# Designing a minibinder for a sorting nexin domain

The target is a sorting nexin/Vps5-like C-terminal domain-containing protein from Percomorphaceae.

Target sequence: MNGTHYLDTEEQTQHLSEVLVPVLHEYVLCAETLRGVMRRRDNLQAEFEAKNEALVSRKTDQESLQDEVDGLADRVELANNALKGDWVRWRGSMRTDLRSALISTAEKNVEHYEKCLAVWESFLLSQRQEPSEQKDGDNVS

Starting binder: MSARRRRRARRRLAALRTFEDKIKGFLKKIFGDDDDDDDDEEMEAGFDALEELYQAVADYIRAQ

Here is the predicted structure of the unmutated complex.
């Protein structure tokens, strides 16, 4: 009898793959998206800085460039605010979902070890009853 | 399953809920919960930490 299922980690590994890994993967993909948003914001900041420097050099026709720089400044501010909101939302959701997945994993592990305990308790009970010795004694008489 | 085993299981589940508070504290420590003045460096560190955890779990599963 090779009943090692109570010591086998296959069920626990399957649970990790089905519950914890998808949660981690989802938030990793979201993190990559946020990195992209950060890069786009950086590009917008760089465009603002370049045009603002051109404005400061005080060339003719400043009104059009001033309007463009003012528009870029507004867009940079909006991009920074959106990124901060996305970050706060990502972190809060990630912590909530990761916590739930870790608790589910821990509960699965407790179930597994309770089964292992039951197997050992059953073995101890069977040895303390000594049913083979009791039967032999009754038959001998 | 005996009543004694059910009582032990319930106590372990209660201990898991206490451990839940410890997990929550750990997550706050790793990803910064207190202030809301995270800069780009803190955001990147948080992303990196999650990616490392993801890879560590995947590697653990693969080794089983």
């Amino acid at each position: 009898m090779n009943g090692t299922h109570y010591l086998d980690t296959e069920e626990q590994t399957q649970h990790l793959s089905e519950v914890l890994v998808p949660v981690l993967h989802e938030y990793v993909l979201c993190a990559e998206t946020l990195r992209g948003v950060m890069r786009r914001r950086d590009n917008l900041q760089a465009e603002f800085e370049a045009k603002n420097e051109a404005l400061v050099s005080r060339k003719t026709d400043q009104e059009s460039l001033q309007d463009e720089v003012d528009g870029l400044a507004d867009r940079v501010e909006l991009a920074n605010n959106a990124l901060k909101g996305d970050w706060v939302r990502w972190r809060g959701s990630m912590r909530t979902d990761l916590r739930s997945a870790l608790i589910s994993t821990a509960e699965k592990n407790v179930e597994h070890y309770e089964k292992c305990l039951a197997v050992w308790e059953s073995f101890l009970l069977s040895q303390r009853q000594e049913p083979s010795e009791q039967k032999d004694g009754d038959n001998v008489s | 399953m005996s009543a004694r085993r059910r009582r032990r299981a319930r106590r372990r589940l209660a201990a898991l809920r206490t451990f839940e508070d410890k997990i929550k504290g750990f997550l706050k420590k790793i990803f910064g919960d207190d202030d809301d003045d995270d800069d780009d460096e803190e955001m990147e560190a948080g992303f990196d930490a999650l990616e490392e955890l993801y890879q560590a779990v995947a590697d653990y599963i693969r080794a089983q």

All structures and outcomes here are computed predictions, and no binding was measured.

## Trial 1: I to L at position 23, F to Y at position 31, F to M at position 47

Problem: Do these mutations improve the starting binder?

Solution: Predicted affinity rises, and this variant becomes the reference. In the binder's first helix, L23 still touches target L102, while Y31 trades target M94 for hydrogen bonds to the backbone of R95 and R99. In the second helix, flexible M47 keeps the ring's contacts with target A31, L34, R35, W87 and W90. The new hydroxyl may explain the gain, but no mutation is isolated.

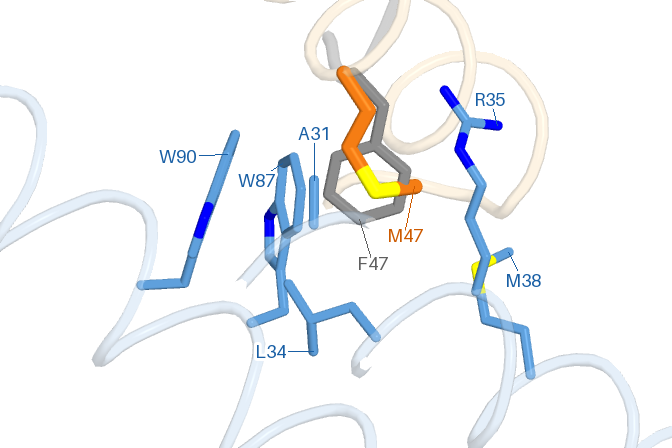
F to M at position 47 near target A31, L34, R35, W87 and W90, with the old side chain gray, the new orange and the target blue. Here and below, any dashes link polar atoms that lie close in one sampled model; the text goes by what most predictions agree on, which may be fewer bonds.

## Trial 2: F to M at position 26, D to V at position 34, E to D at position 51

Problem: How does this set compare with the reference?

Solution: It is predicted to be tolerated, and the reference stays. Binder M26 still covers target M94 and L98, and V34 in the loop hardly reaches the target. The shorter D51 loses target V28 but keeps its salt bridge to R35.

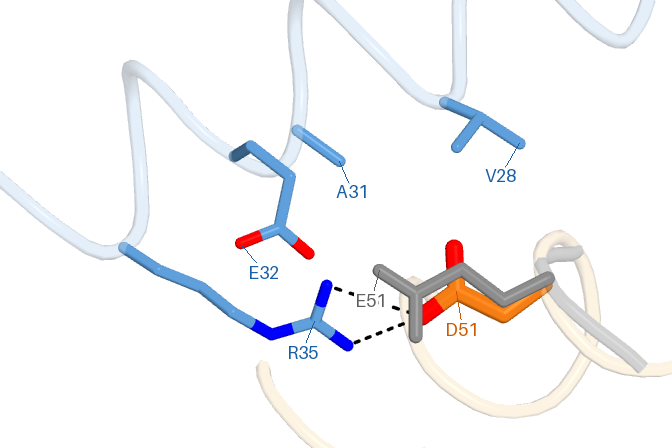
E to D at position 51, with target V28, E32 and R35.

## Trial 3: D to K at position 34, V to Y at position 57, Q to K at position 64

Problem: What do two lysines and a tyrosine do?

Solution: Computed binding goes down. Binder K34 finds no lasting partner, though K64 pairs with target E10. Y57 hydrogen-bonds to target S17 but leaves L20 and L24, and binder Y60 and I61 lose target L16. The bulky ring may displace the helix end.

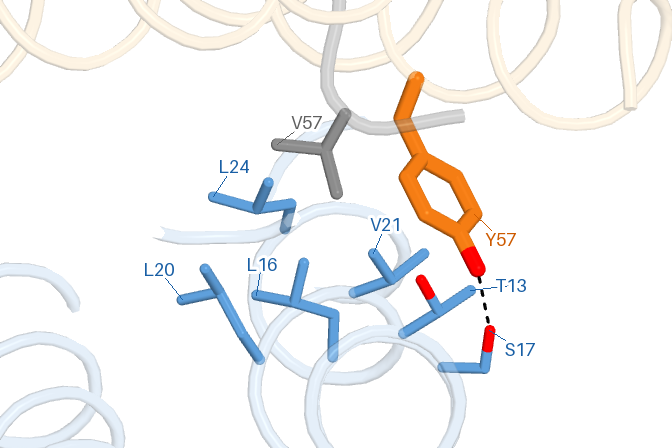
V to Y at position 57, with target S17, L20, V21 and L24.

## Trial 4: D to Q at position 34, M to S at position 43, L to V at position 50

Problem: What follows from shrinking two second-helix residues alongside a loop mutation?

Solution: Predicted affinity falls sharply, and no reliable complex emerges. In the reference, binder M43 rests on target L83 and W87, and L50 on Y27, V28, W90 and M94. Smaller side chains probably leave these greasy surfaces underfilled.

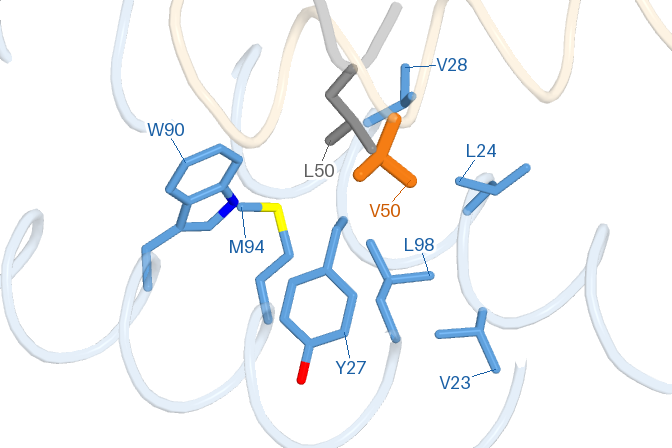
L to V at position 50, overlaid on the reference pose near target Y27, V28, W90 and M94.

## Trial 5: F to H at position 19, M to D at position 43, Y to A at position 54

Problem: How do these mutations across both helices fare?

Solution: They are predicted to be severely damaging, leaving the binder's placement uncertain. Binder F19 only grazes target L16 and L20 in the reference. Likelier causes are the charge of D43 beside target L83 and W87, and losing the ring that covers target L24, H25 and V28.

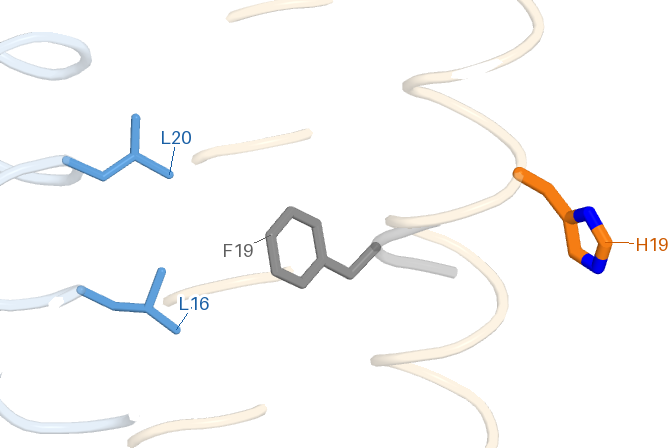
F to H at position 19, overlaid on the reference pose near target L16 and L20.

## Trial 6: I to R at position 30, D to F at position 40, M to K at position 47

Problem: What happens when the binder gains positive charge?

Solution: The set is expected to reduce affinity greatly, and no dependable pose is found. Binder R30 would sit near target R95, and K47 in a hydrophobic patch beside target R35, so repulsion is plausible. F40 also cannot keep the salt bridge to target R41.

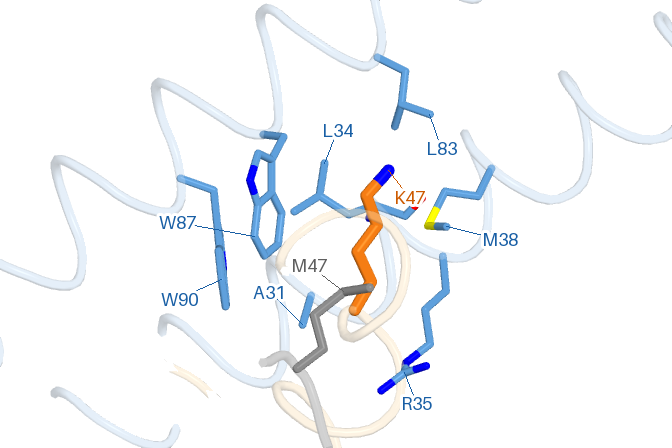
M to K at position 47, overlaid on the reference pose near target A31, L34, R35 and W90.

## Trial 7: R to H at position 12, D to N at position 35, L to S at position 50

Problem: What is the effect of these polar replacements?

Solution: They are predicted to diminish binding. Binder position 12 is peripheral, and N35 gains a backbone hydrogen bond with target R91. S50 keeps target W90 but loses Y27, V28 and M94, suggesting that leucine's bulk matters.

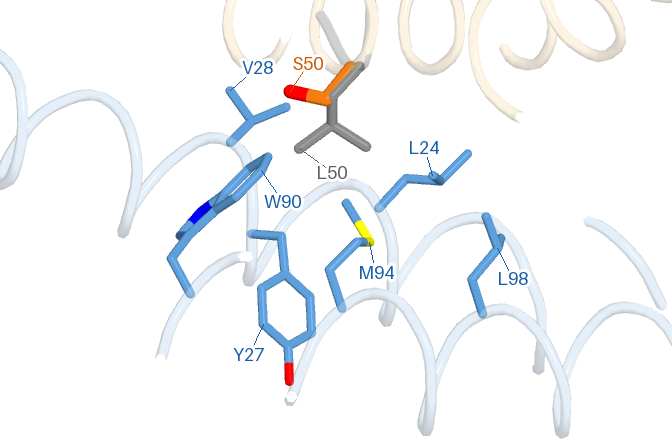
L to S at position 50, with target Y27, V28, W90 and M94.

## Trial 8: F to W at position 26, L to I at position 53, Y to L at position 54

Problem: Are these hydrophobic residues interchangeable?

Solution: Predicted affinity falls. Binder W26 still meets target M94 and L98, I53 meets L24, and L54 meets L24, H25 and V28. With their partners unchanged, the contacts do not explain the decline.

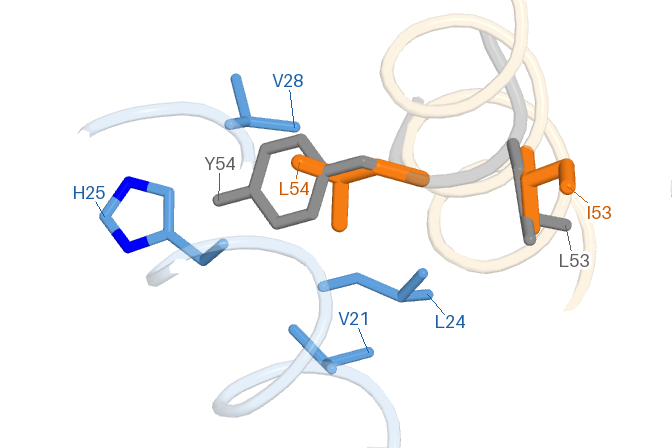
Y to L at position 54 and L to I at position 53, with target L24, H25 and V28.

## Trial 9: I to T at position 30, E to N at position 42, D to Q at position 48

Problem: How does the binder respond to three neutral, polar side chains?

Solution: They are predicted to boost binding, and all three enter the new reference. Binder T30 keeps its contacts with target M94 and R95 and adds a backbone hydrogen bond with R91. N42 just brushes target W87, while Q48 gives up a salt bridge to R35. Threonine may suit this partly polar site, though the credit cannot be divided.

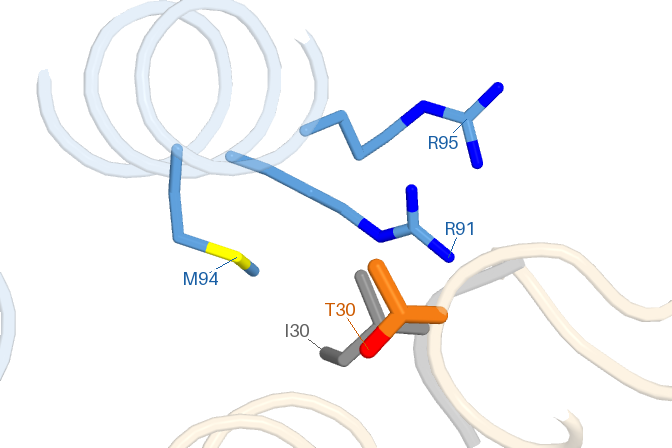
I to T at position 30, with target R91, M94 and R95.

## Trial 10: D to E at position 38, E to K at position 51, Y to F at position 60

Problem: What does a charge reversal do alongside two conservative mutations?

Solution: Computed binding goes down. Binder E38 stays against target K84, and F60 against L16. K51 loses the salt bridge to target R35 and brings a like charge nearby, the likeliest cost.

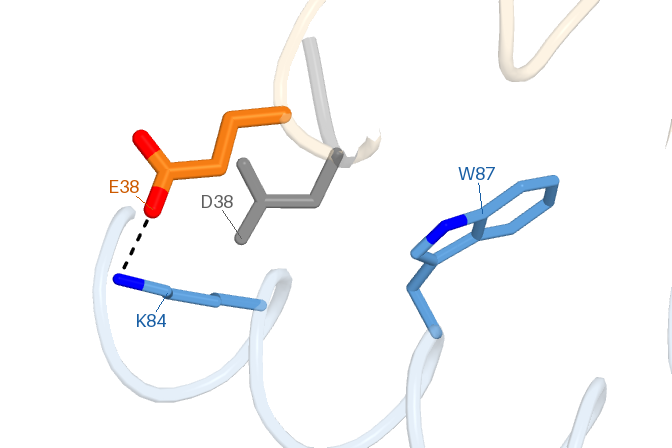
D to E at position 38, with target K84 and W87.

## Trial 11: R to H at position 12, E to Q at position 44, Y to L at position 54

Problem: How do two earlier mutations fare with a new partner?

Solution: The combination is expected to reduce affinity. Binder H12 has no stable contact, and L54 keeps the tyrosine's partners. Q44 touches target M38 but replaces a salt bridge to R35 with a hydrogen bond, which may hold less firmly.

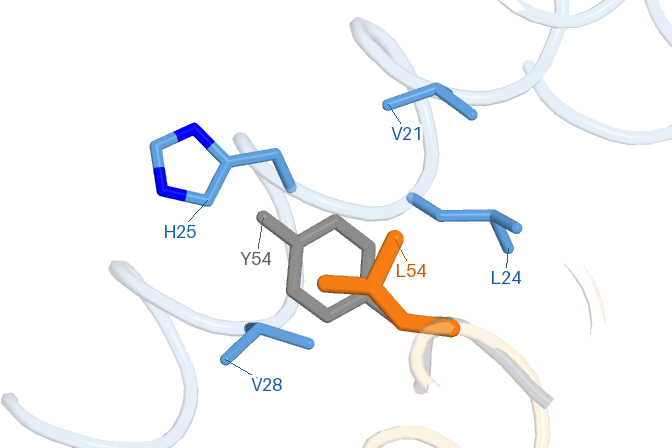
Y to L at position 54, with target L24, H25 and V28.

## Trial 12: E to M at position 44, Q to K at position 48, Y to F at position 54

Problem: What comes of these second-helix mutations?

Solution: Predicted affinity falls steeply, and the binder shifts. Its F54 leaves target L24, H25 and V28 for a site including Y27, L34 and W90. M44 lies against target R41, and K48 scarcely reaches M38. Losing an acid and adding a base near target R35 may drive the move.

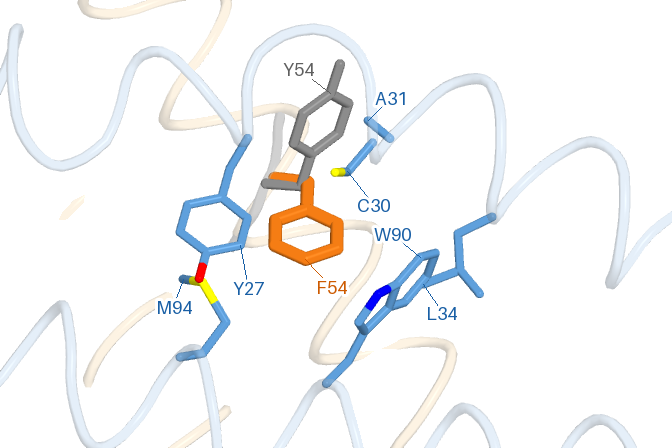
Y to F at position 54, with the old binder overlaid on the new pose near target Y27, L34 and W90.

## Trial 13: Y to F at position 31, D to W at position 40, M to Q at position 47

Problem: Does this redistribution of polar groups help?

Solution: It is predicted to be damaging. Binder F31 loses the hydrogen bonds to the target backbone, and polar Q47 loses target L34 and R35. W40 spreads onto target N80, L83, K84 and W87 but forfeits the R41 salt bridge, so its broader contact apparently fails to compensate.

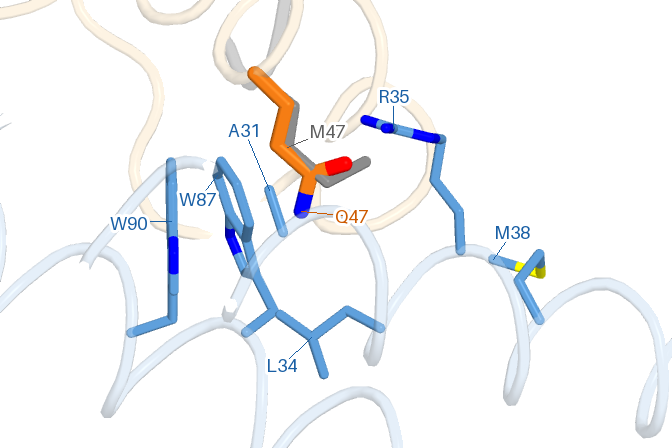
M to Q at position 47, with target A31, L34, R35 and W90.

## Trial 14: F to Y at position 26, Y to F at position 60, I to S at position 61

Problem: What happens when hydroxyl groups are added and removed?

Solution: Computed binding goes down. Binder Y26 loses target L102, and S61 loses S17, while F60 keeps L16. Added polarity on these largely hydrophobic surfaces may be responsible.

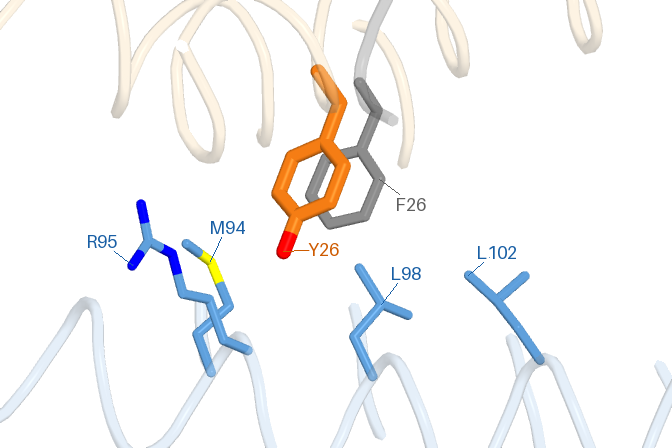
F to Y at position 26, with target M94, L98 and L102.

## Trial 15: Y to F at position 31, M to F at position 47, Q to D at position 48

Problem: What does restoring three starting residues do?

Solution: It is predicted to diminish binding. Binder F47 adds target W87, and D48 regains the R35 salt bridge. However, F31 lacks the hydrogen bonds to target R95 and R99, and neighbouring T30 loses its own with R95, perhaps outweighing those gains.

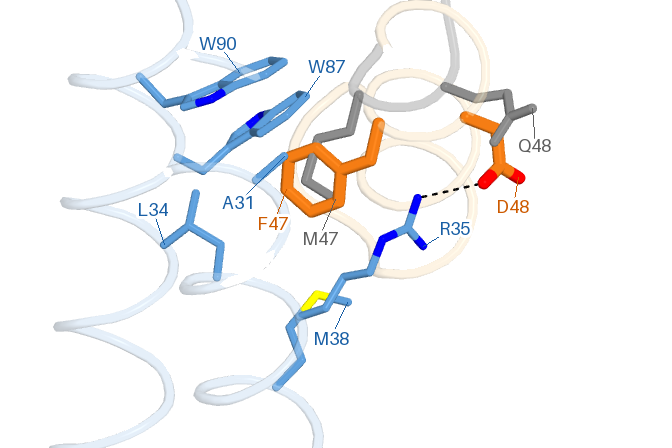
M to F at position 47 and Q to D at position 48, with target L34, R35, W87 and W90.

## Trial 16: Y to F at position 31, Q to D at position 48, Y to K at position 54

Problem: How do two of those reversions fare with a lysine?

Solution: Predicted affinity falls. Binder D48 again pairs with target R35, and K54 lies along target L24, H25 and V28. F31 again lacks the hydrogen bonds, supporting a role for tyrosine's hydroxyl without isolating it.

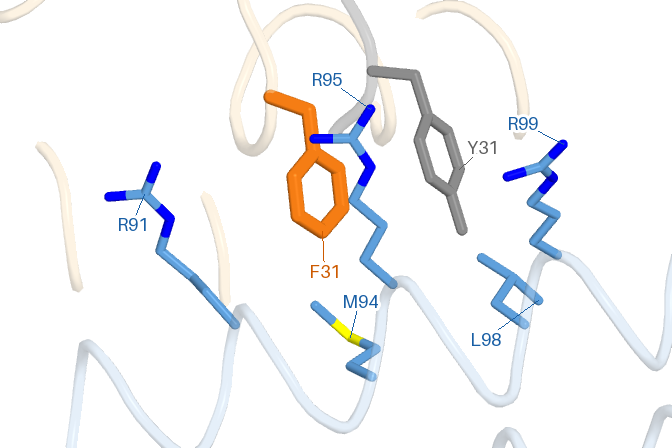
Y to F at position 31, with target R91, M94, R95 and R99.

## Trial 17: F to A at position 26, E to R at position 51, Y to L at position 54

Problem: What results from replacing two rings and an acid?

Solution: Computed binding goes down dramatically, with no trustworthy placement. Binder A26 is probably too small to cover target M94, L98 and L102, and R51 would face target R35. L54 keeps its contacts in earlier trials, so it is unlikely to be the sole cause.

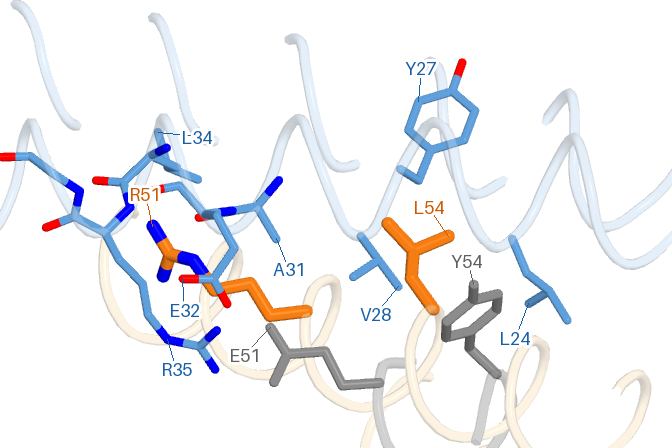
Y to L at position 54 and E to R at position 51, overlaid on the reference pose near target L24, V28 and R35.

## Trial 18: F to Y at position 26, M to L at position 43, Y to H at position 60

Problem: Can similarly sized side chains stand in?

Solution: They are expected to reduce affinity. Binder Y26 again loses target L102, and H60 only skims L16. Branched L43 keeps target W87 but exchanges L83 and K84 for M38. Poorer hydrophobic packing is a plausible cause.

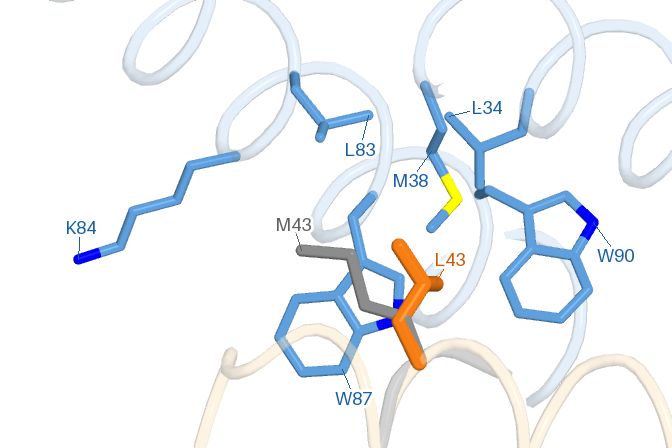
M to L at position 43, with target M38, L83, K84 and W87.

## Trial 19: Y to S at position 31, E to S at position 51, I to A at position 61

Problem: What do three small side chains do?

Solution: They are predicted to be highly damaging. Binder S31 loses the hydrogen bonds to target R95 and R99, S51 loses the R35 salt bridge, and A61 keeps only target L16. The interface probably loosens at several separate sites.

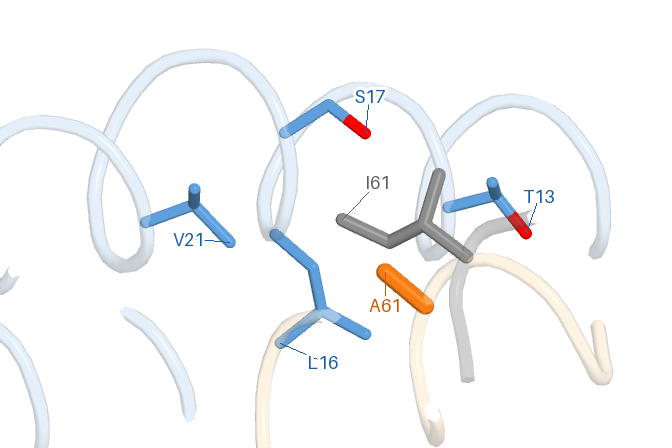
I to A at position 61, with target L16 and S17.

## What the target wants from a binder

The best design carries the mutations of trials 1 and 9. Its modelled interface is confident, and its predicted binding is far better than that of the starting binder.

Final binder: MSARRRRRARRRLAALRTFEDKLKGFLKKTYGDDDDDDDDENMEAGMQALEELYQAVADYIRAQ

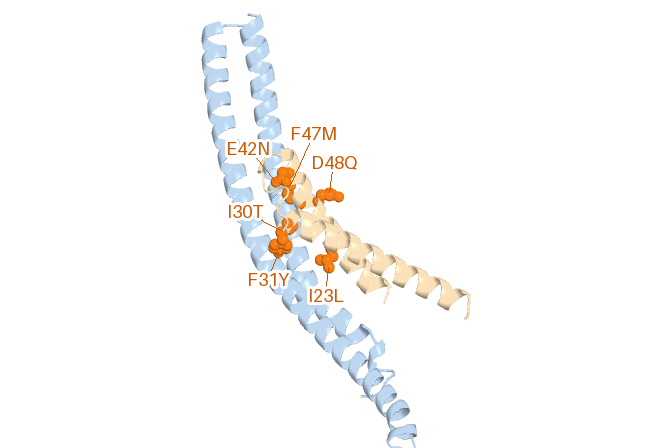
The final complex, with the target pale blue, the binder pale orange and side chains that differ from the start as orange spheres.

The predictions favor a hydrophobic stripe on the binder's second helix: M43 against target L83 and W87, M47 against A31, L34 and W90, and L50 against Y27, V28 and W90. Binder L53, Y54 and V57 continue it around target L24, and Y60 and I61 cover target L16.

On the first helix, they favor F or M at position 26 over target M94 and L98, T30 beside target R91 and R95, and Y31 hydrogen-bonding to the target backbone. Acids at binder positions 40, 44 and 51 suit target R41 and R35, whereas position 48 does not appear to need one.

They disfavor positive charge near target R35, small or polar replacements in the hydrophobic stripe, a bulky ring at binder position 57, and loss of the ring or hydroxyl of binder Y31. Because every trial combines mutations, these preferences remain inferences.